Designing a minibinder for the sheet edge of a PD(D/E)XK endonuclease domain

The edge of a beta sheet poses a mixed chemical problem. Its backbone needs hydrogen bond partners, while the side chains around it may be oily, polar or charged. The site on this target, a PD(D/E)XK endonuclease domain-containing protein from Gammaproteobacteria, has all three kinds, so a binder must cover aromatic rings without stranding the charges beside them.

Target sequence: MPIKSKLISKEARKYYENTSFEHLVSTWLQRDGWEVYAPYVDHGAKTDVLISDGNHFYRIQVKSVDTSDENIVVLPQWSEEDDIDFVIYFSKRADWGYITPKYSTRRKLKHPEHIRFHQQAKNFKKAFDKA

Starting minibinder, 72 residues long: HIEIFIRRLNDTEFTLLYIFKKGGIEYFPPHTMKNSGEVLAIELKEKDLKTGEIVTKNYPPAPPEEFVRRLQ

Modelled complex:
């Protein structure tokens, strides 16, 4: 039986949690029939997951927020020149997430363009199909 | 600049994708390869950045460096 024998730093834990959400998105989209690509090298790239239906390619950035409060403001962490099609937010403390377009200025997480989902494959699929 | 992505297809094959822009076109040339590095197929998607239209072109298998050279 594997036993975890050391404590990890707060910074390392945060990194692992963020990348685990990228794996969830990749798994859910792959199970839904998307071709799913991962970044080969980390160049400070803004695309965490790349998907295709065999013809079009879509760039996805995955983010997490350490709160259960949906009445928060989110900030763009990309430039106008960055190619991003969708941003997907996961709460670390609750079972919700949001799918957003690329936005250029700060806005509410509950903005009308944003699509809410519960952090389960079925709910994510319904939300992503609307995006 | 070039974005590089990878997708594992099975135990013996993967896709390597070099995305770049040139002359108002964004190029998506997935190279299907064996683990050995042998290229099996290239199906280029060219996206017109003004219109968003995509054109598909198929290339004979070639090493990635030769493919990139031909798009210069």
């Amino acid at each position: 039986m594997p036993i975890k024998s050391k404590l990890i730093s707060k910074e390392a834990r945060k990194y692992y949690e963020n990348t685990s959400f990228e794996h969830l998105v990749s798994t859910w989209l792959q199970r839904d029939g998307w071709e799913v690509y991962a970044p080969y090298v980390d160049h400070g790239a803004k695309t965490d997951v790349l998907i295709s239906d065999g013809n079009h390619f879509y760039r996805i950035q995955v983010k997490s927020v350490d709160t259960s409060d949906e009445n928060i403001v989110v900030l763009p962490q990309w430039s106008e020149e960055d190619d991003i099609d969708f941003v997907i937010y996961f709460s670390k403390r609750a079972d919700w997430g949001y799918i957003t377009p690329k936005y250029s200025t700060r806005r509410k997480l509950k903005h009308p363009e944003h699509i809410r989902f519960h952090q389960q494959a079925k709910n994510f699929k319904k939300a992503f199909d609307k995006a | 600049h070039i974005e590089i992505f990878i997708r594992r297809l099975n135990d013996t094959e993967f896709t390597l994708l070099y995305i770049f822009k040139k002359g108002g076109i964004e190029y998506f040339p997935p190279h299907t390869m064996k683990n050995s590095g042998e290229v099996l197929a290239i199906e280029l998607k060219e996206k017109d950045l003004k219109t968003g239209e995509i054109v598909t072109k198929n290339y004979p298998p070639a090493p990635p460096e030769e493919f990139v050279r031909r798009l210069q």

All structures and binding outcomes here are predicted from models of the complex, not measured.

At the start, the binder's first strand pairs with the target, Ile4 and Ile6 making backbone hydrogen bonds to target Tyr40 and Ala38. Between them, binder Phe5 nestles among target Tyr37, Ala38, Pro39, Thr47 and Leu50. Neighboring strands cover target Tyr37 and Phe57, and salt bridges reach target Arg59 and Asp83. Each step makes several substitutions in the template, meaning the best binder so far.

What happens on changing glutamate 3 to tryptophan, phenylalanine 5 to tyrosine and arginine 7 to lysine, all in the first strand?

Prediction: The calculation strongly disfavors this step. No reliable pose emerges, so the new contacts are unknown. Tryptophan cannot replace the salt bridge to target Arg59, and tyrosine may push a hydroxyl into largely nonpolar surroundings.

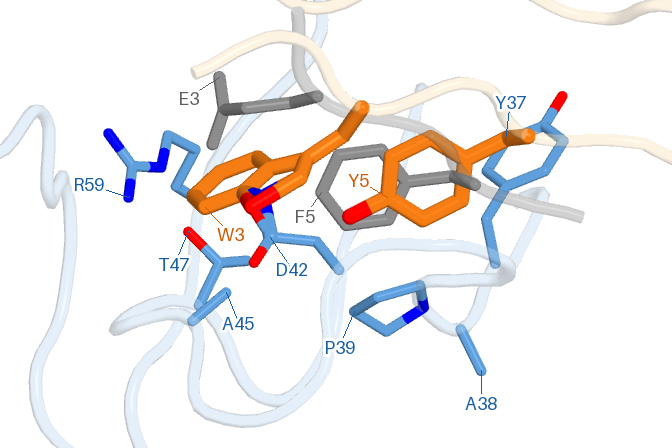
Phenylalanine 5 to tyrosine and glutamate 3 to tryptophan, old side chains gray and new ones orange, with target residues including Tyr37 and Arg59 in blue. Only one of the repeated predictions is pictured each time, with dashes for its possible hydrogen bonds; only those that persist from model to model count as bonds in the text.

How about isoleucine 19 to tyrosine and phenylalanine 28 to tyrosine, in the second and third strands?

Prediction: Binding is predicted to weaken greatly. In the template, Ile19 grazes target Leu50 and Arg59, and binder Phe28 rests against target Phe57. The larger, more polar tyrosines may not fit, though the variant's placement is too uncertain to tell.

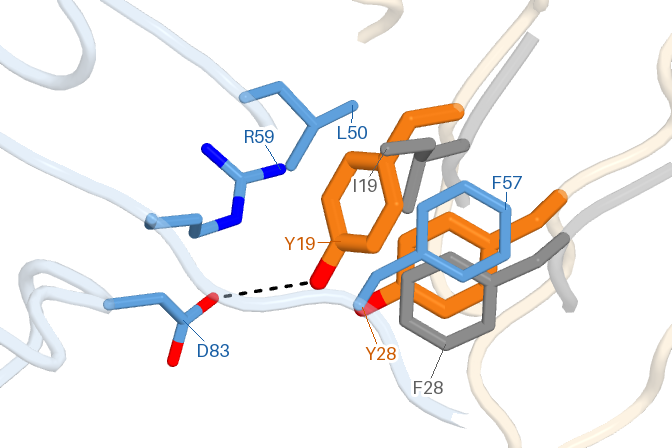
Isoleucine 19 to tyrosine and phenylalanine 28 to tyrosine, with target Leu50, Phe57 and Arg59.

What follows from threonine 15 to isoleucine and histidine 31 to phenylalanine, in those same strands?

Prediction: The pair is favored by the calculation and enters the template. Position 15 still lies against target Tyr37, and trading a hydroxyl for hydrocarbon plausibly suits that ring. Position 31 has no lasting target contact before or after, but could contribute indirectly. Elsewhere, binder Arg7 gains a salt bridge to target Glu35, while binder Lys45 eases away from target Phe57.

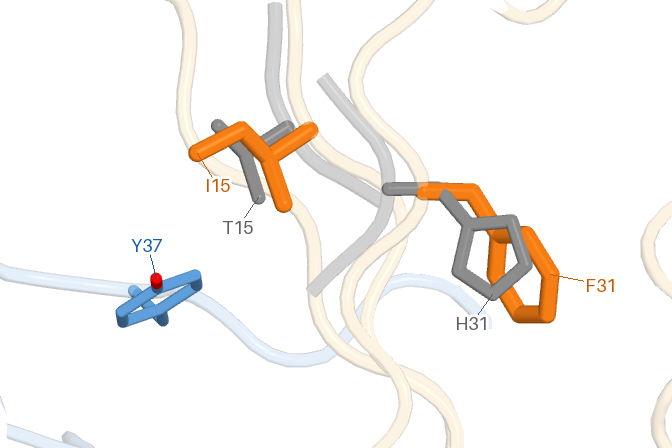
Threonine 15 to isoleucine and histidine 31 to phenylalanine, with target Tyr37.

What of isoleucine 6 to phenylalanine and arginine 7 to lysine, with isoleucine 54 to histidine in the fifth strand?

Prediction: These are predicted to destabilize the complex severely, and they leave no dependable pose. Phenylalanine may be too bulky where isoleucine meets target Tyr40. The other substitutions could disturb the bridge to target Glu35 and the packing against target Asn55 and His56.

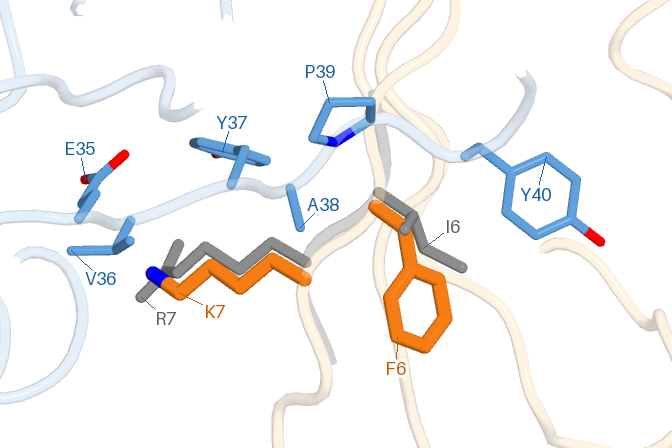
Isoleucine 6 to phenylalanine and arginine 7 to lysine, with target Glu35, Ala38 and Tyr40.

How does the second strand take leucine 16 to phenylalanine and lysine 21 to arginine?

Prediction: Much weaker binding is expected. Yet position 16 still touches target Tyr40, and position 21 still pairs with target Asp83. Binder Ile54 loses contact with target Asn55, which hardly explains so large an effect.

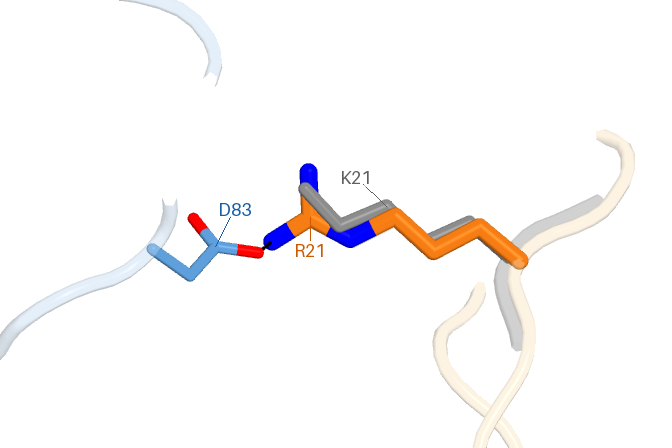
Lysine 21 to arginine, with target Asp83.

What comes of glutamate 3 to alanine and phenylalanine 5 to tryptophan?

Prediction: This step is heavily disfavored by the calculation. Tryptophan keeps phenylalanine's neighbors and also reaches target Val49. Alanine, however, gives up target Ala45 and the salt bridge to Arg59, merely brushing Val41. The lost charge pair, a crowded ring or both may be responsible.

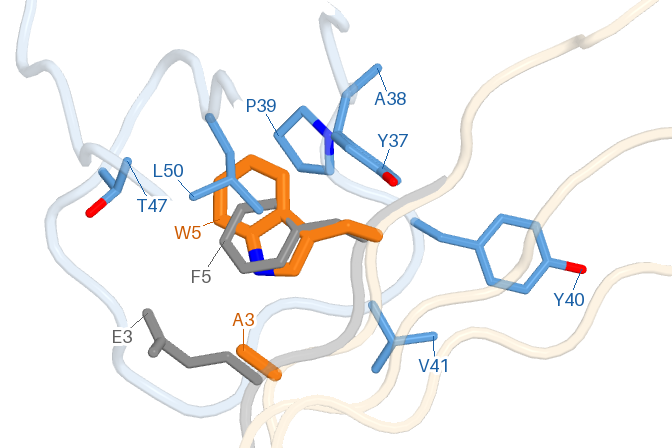
Phenylalanine 5 to tryptophan and glutamate 3 to alanine, with target Tyr37, Val41 and Leu50.

And phenylalanine 5 to histidine, with isoleucine 15 back to threonine?

Prediction: The complex is predicted to be far less stable, and the binder cannot be placed with confidence. Both positions touch target Tyr37 in the template and both become more polar, probably making them costlier to bury.

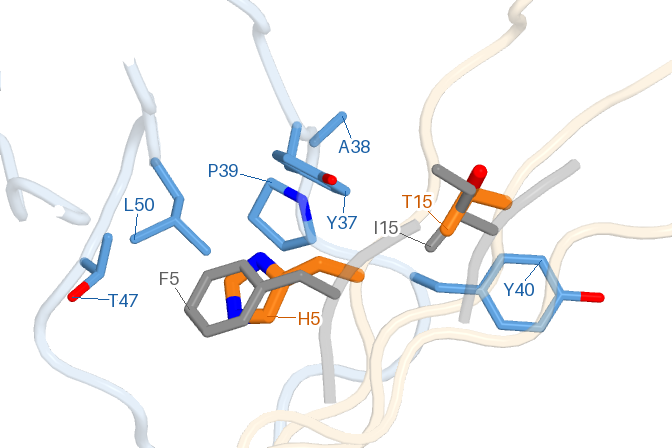
Phenylalanine 5 to histidine and isoleucine 15 to threonine, with target Tyr37, Pro39 and Leu50.

What about lysine 45 to tyrosine, in the fourth strand, and isoleucine 54 to lysine?

Prediction: The pair is predicted to weaken binding. Where lysine only skims the target, tyrosine hydrogen bonds to the Asn55 backbone and leans on Phe57. But binder Lys54 keeps target Asn55 while losing His56, a loss that may outweigh those gains.

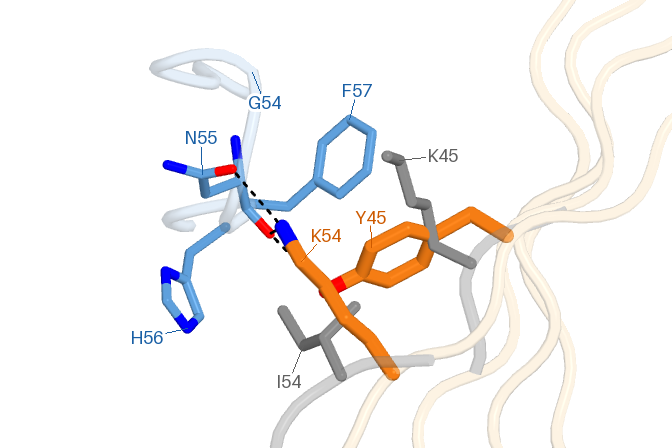
Isoleucine 54 to lysine and lysine 45 to tyrosine, with target Asn55, His56 and Phe57.

How do glutamate 3 to glutamine and arginine 7 to histidine fare?

Prediction: Computed binding weakens sharply. Salt bridges to target Arg59 and Glu35 give way to hydrogen bonds with Arg59 and the Val36 backbone, and binder Lys45 adds one to target Asn55. Hydrogen bonds appear to be poor replacements for charge pairing here.

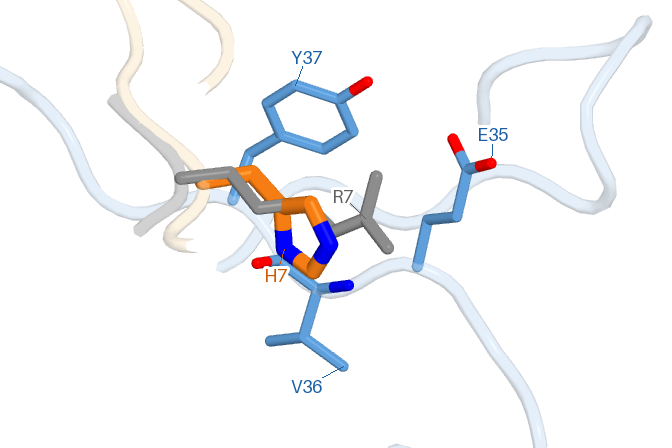
Arginine 7 to histidine, with target Glu35, Val36 and Tyr37.

What is the effect of isoleucine 6 to valine and lysine 21 to arginine?

Prediction: The calculation disfavors them. Valine keeps the backbone bond to target Ala38 and packs against Ala38 and Tyr40, while arginine preserves the bridge to target Asp83. Binder Ile54 again loses target Asn55, as in the earlier step with this arginine, but the cause remains unclear.

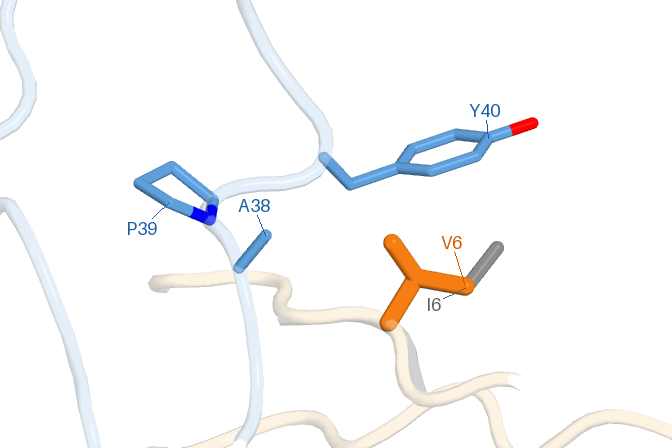
Isoleucine 6 to valine, with target Ala38, Pro39 and Tyr40.

Where do proline 30 to leucine and isoleucine 42 to threonine, in the third and fourth strands, lead?

Prediction: They are predicted to stabilize the complex, and both join the template. Neither original residue holds a target contact. Leucine now lightly touches target Tyr37 and Phe57, threonine stays out of contact, and binder Lys45 settles back against target Phe57. Removing proline, which lacks a backbone amide hydrogen, may make the strand more regular.

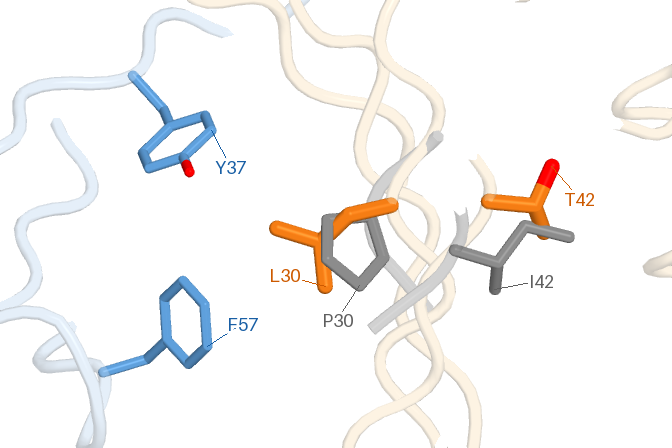
Proline 30 to leucine and isoleucine 42 to threonine, with target Tyr37 and Phe57.

What if isoleucine 54 to valine accompanies asparagine 58 to tyrosine and glutamate 65 to lysine?

Prediction: Binding is expected to weaken. Valine retains isoleucine's contacts with target Asn55 and His56, while binder positions 58, in the fifth strand, and 65, in the helix, remain off the interface. The contacts offer no explanation.

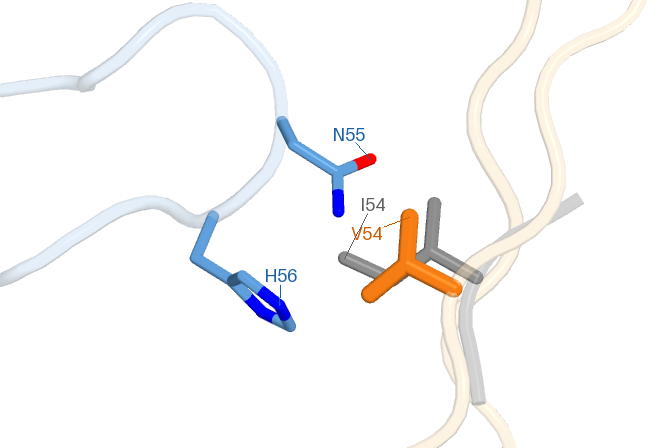
Isoleucine 54 to valine, with target Asn55 and His56.

How does the template respond to glutamate 3 to tryptophan, leucine 17 to valine and isoleucine 54 to histidine?

Prediction: A large destabilization is predicted. Tryptophan trades the bridge to target Arg59 for contact with His43, and the shorter valine, in the second strand, keeps target Tyr37 but loses Phe57. Histidine hydrogen bonds to target His56 but leaves Asn55. Extra packing by binder Ile19 and Leu30 apparently cannot compensate.

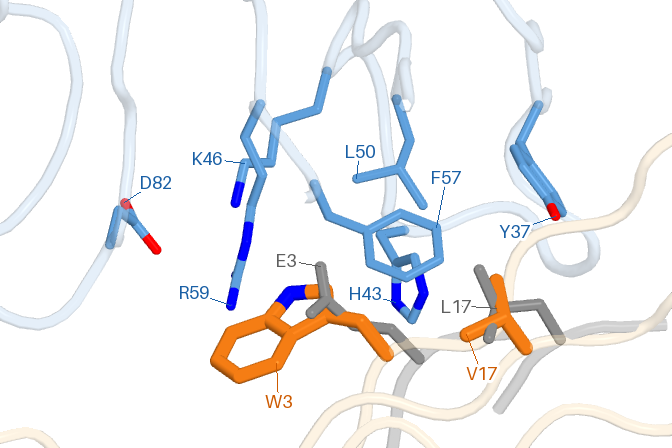
Leucine 17 to valine and glutamate 3 to tryptophan, with target Tyr37, His43, Phe57 and Arg59.

What do isoleucine 15 to lysine and isoleucine 54 to leucine bring?

Prediction: This combination is disfavored by the calculation. Leucine holds on to target Asn55 and His56, but lysine scarcely reaches target Tyr37, and several nearby contacts shift. That fits a preference for a nonpolar residue at binder position 15.

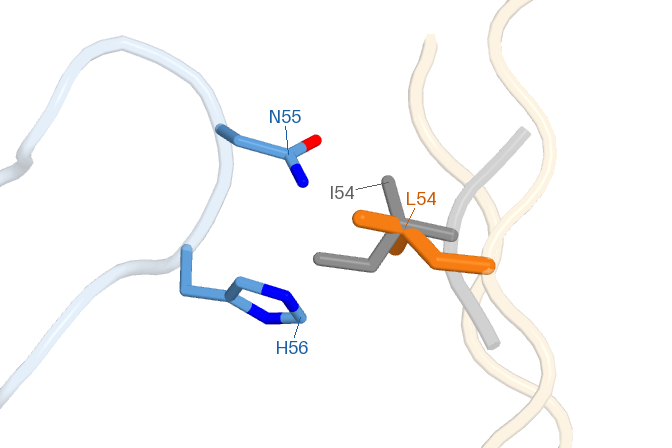
Isoleucine 54 to leucine, with target Asn55 and His56.

And arginine 7 to asparagine, with isoleucine 19 to leucine?

Prediction: These are predicted to weaken binding greatly. Asparagine still meets target Val36 and Tyr37 but, being short and neutral, loses both packing and charge pairing with Glu35. That seems the likelier cause, since position 19 only grazes target Leu50 and Arg59 either way.

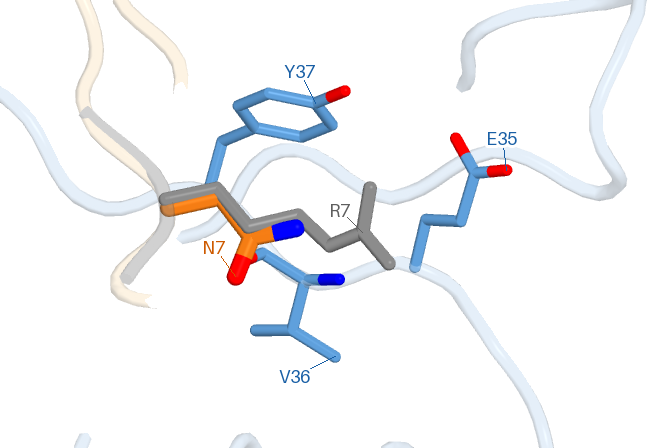
Arginine 7 to asparagine, with target Glu35, Val36 and Tyr37.

What results from isoleucine 2 to threonine, in a loop, and glutamate 65 to aspartate?

Prediction: Computed binding is essentially unchanged, and the template stays. Position 2 loses only a faint touch on target His43, and position 65 has no regular target partner to lose.

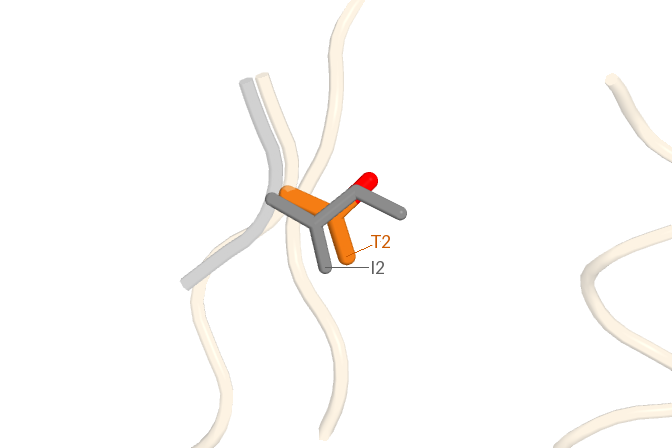
Isoleucine 2 to threonine, with no target residue near enough to draw.

How about glutamate 3 to leucine and isoleucine 6 to valine?

Prediction: The calculation strongly disfavors the pair. Leucine sits at the fringe of target Arg59 with no charge to offer, the probable main cost. Valine keeps the backbone bond to target Ala38 and the contact with Tyr40, but loses the template's packing against Ala38.

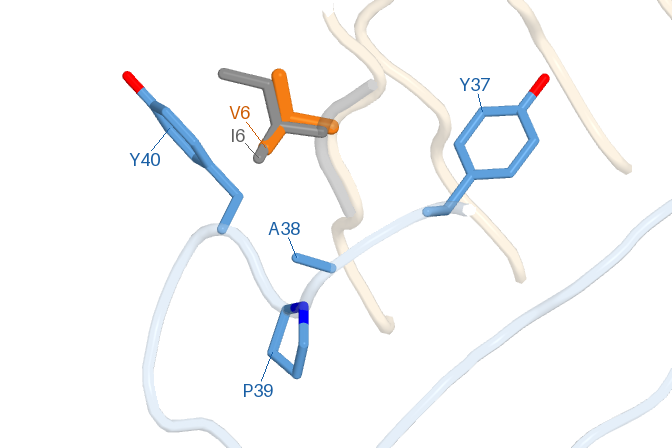
Isoleucine 6 to valine, with target Tyr37, Ala38 and Tyr40.

What happens with phenylalanine 5 to glutamine, leucine 16 to methionine and leucine 17 to tyrosine?

Prediction: The complex is predicted to be greatly destabilized, with no trustworthy pose to inspect. Glutamine removes the ring at the center of the interface, and replacing the leucines may upset packing against target Tyr40, Tyr37 and Phe57.

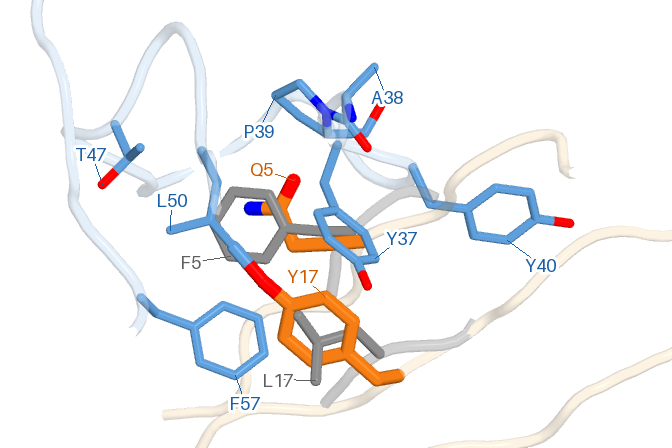
Phenylalanine 5 to glutamine and leucine 17 to tyrosine, with target Tyr37, Leu50 and Phe57.

What comes of isoleucine 6 to methionine, lysine 45 to arginine and isoleucine 54 to valine?

Prediction: Together they are predicted to strengthen binding, and all are kept. Like lysine, arginine bonds to the target's Gly54 backbone and lies against Phe57, but it adds a salt bridge to target Glu35, a hydrogen bond to Ser52 and packing against Gly54. Its broad guanidinium group can serve several partners at once, which may explain the gain, although no substitution is tested alone.

Methionine preserves the backbone bond to target Ala38 and the contact with Tyr40, and valine still meets target Asn55 and His56. Elsewhere, binder Leu30 settles on target Tyr37 and the backbone of binder Gly52 bonds to target His56, while binder Arg7 gives up its own bridge to target Glu35.

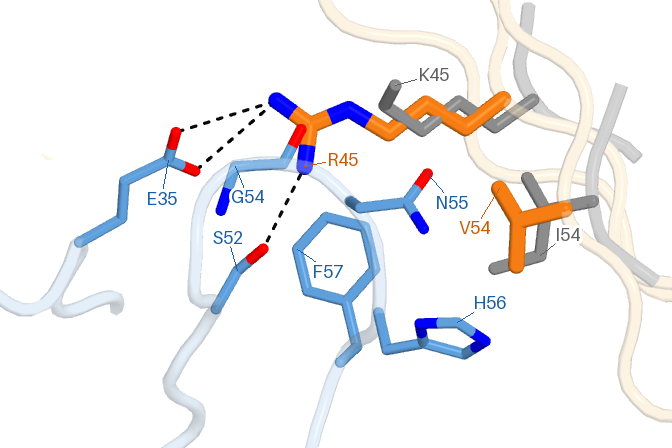
Lysine 45 to arginine and isoleucine 54 to valine, with target Glu35, Ser52, Gly54, His56 and Phe57.

This is the best design overall. It carries Met6, Ile15, Leu30, Phe31, Thr42, Arg45 and Val54, its interface is modeled with confidence, and the calculation favors it far above the start.

Final sequence: HIEIFMRRLNDTEFILLYIFKKGGIEYFPLFTMKNSGEVLATELREKDLKTGEVVTKNYPPAPPEEFVRRLQ

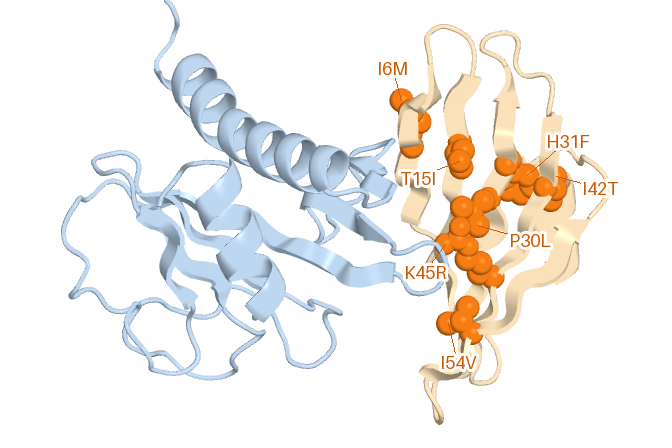
The whole final complex, target pale blue and binder pale orange, with side chains that differ from the start as orange spheres.

The predictions favor a binder whose first strand pairs with target Ala38 and Tyr40 and presents Glu3 to target Arg59, Phe5 to the patch around target Tyr37 and Leu50, and Arg7 alongside target Glu35. Every step that replaces one of these three binder residues is strongly disfavored, though always in company with other substitutions.

Around that strand, the favored binder uses nonpolar Ile15, Leu17, Phe28 and Leu30 to cover target Tyr37 and Phe57, and its Ile4, Met6 and Leu16 to cover target Tyr40. At the rim, it keeps Lys21 opposite target Asp83, places Arg45 among target Glu35, Ser52 and Gly54, and sets a compact aliphatic residue at its own position 54 against target Asn55 and His56.

The predictions argue against leaving target Arg59 or Glu35 short of charged partners, making binder positions 5 or 15 more polar, or adding bulkier aromatics where the interface is already packed.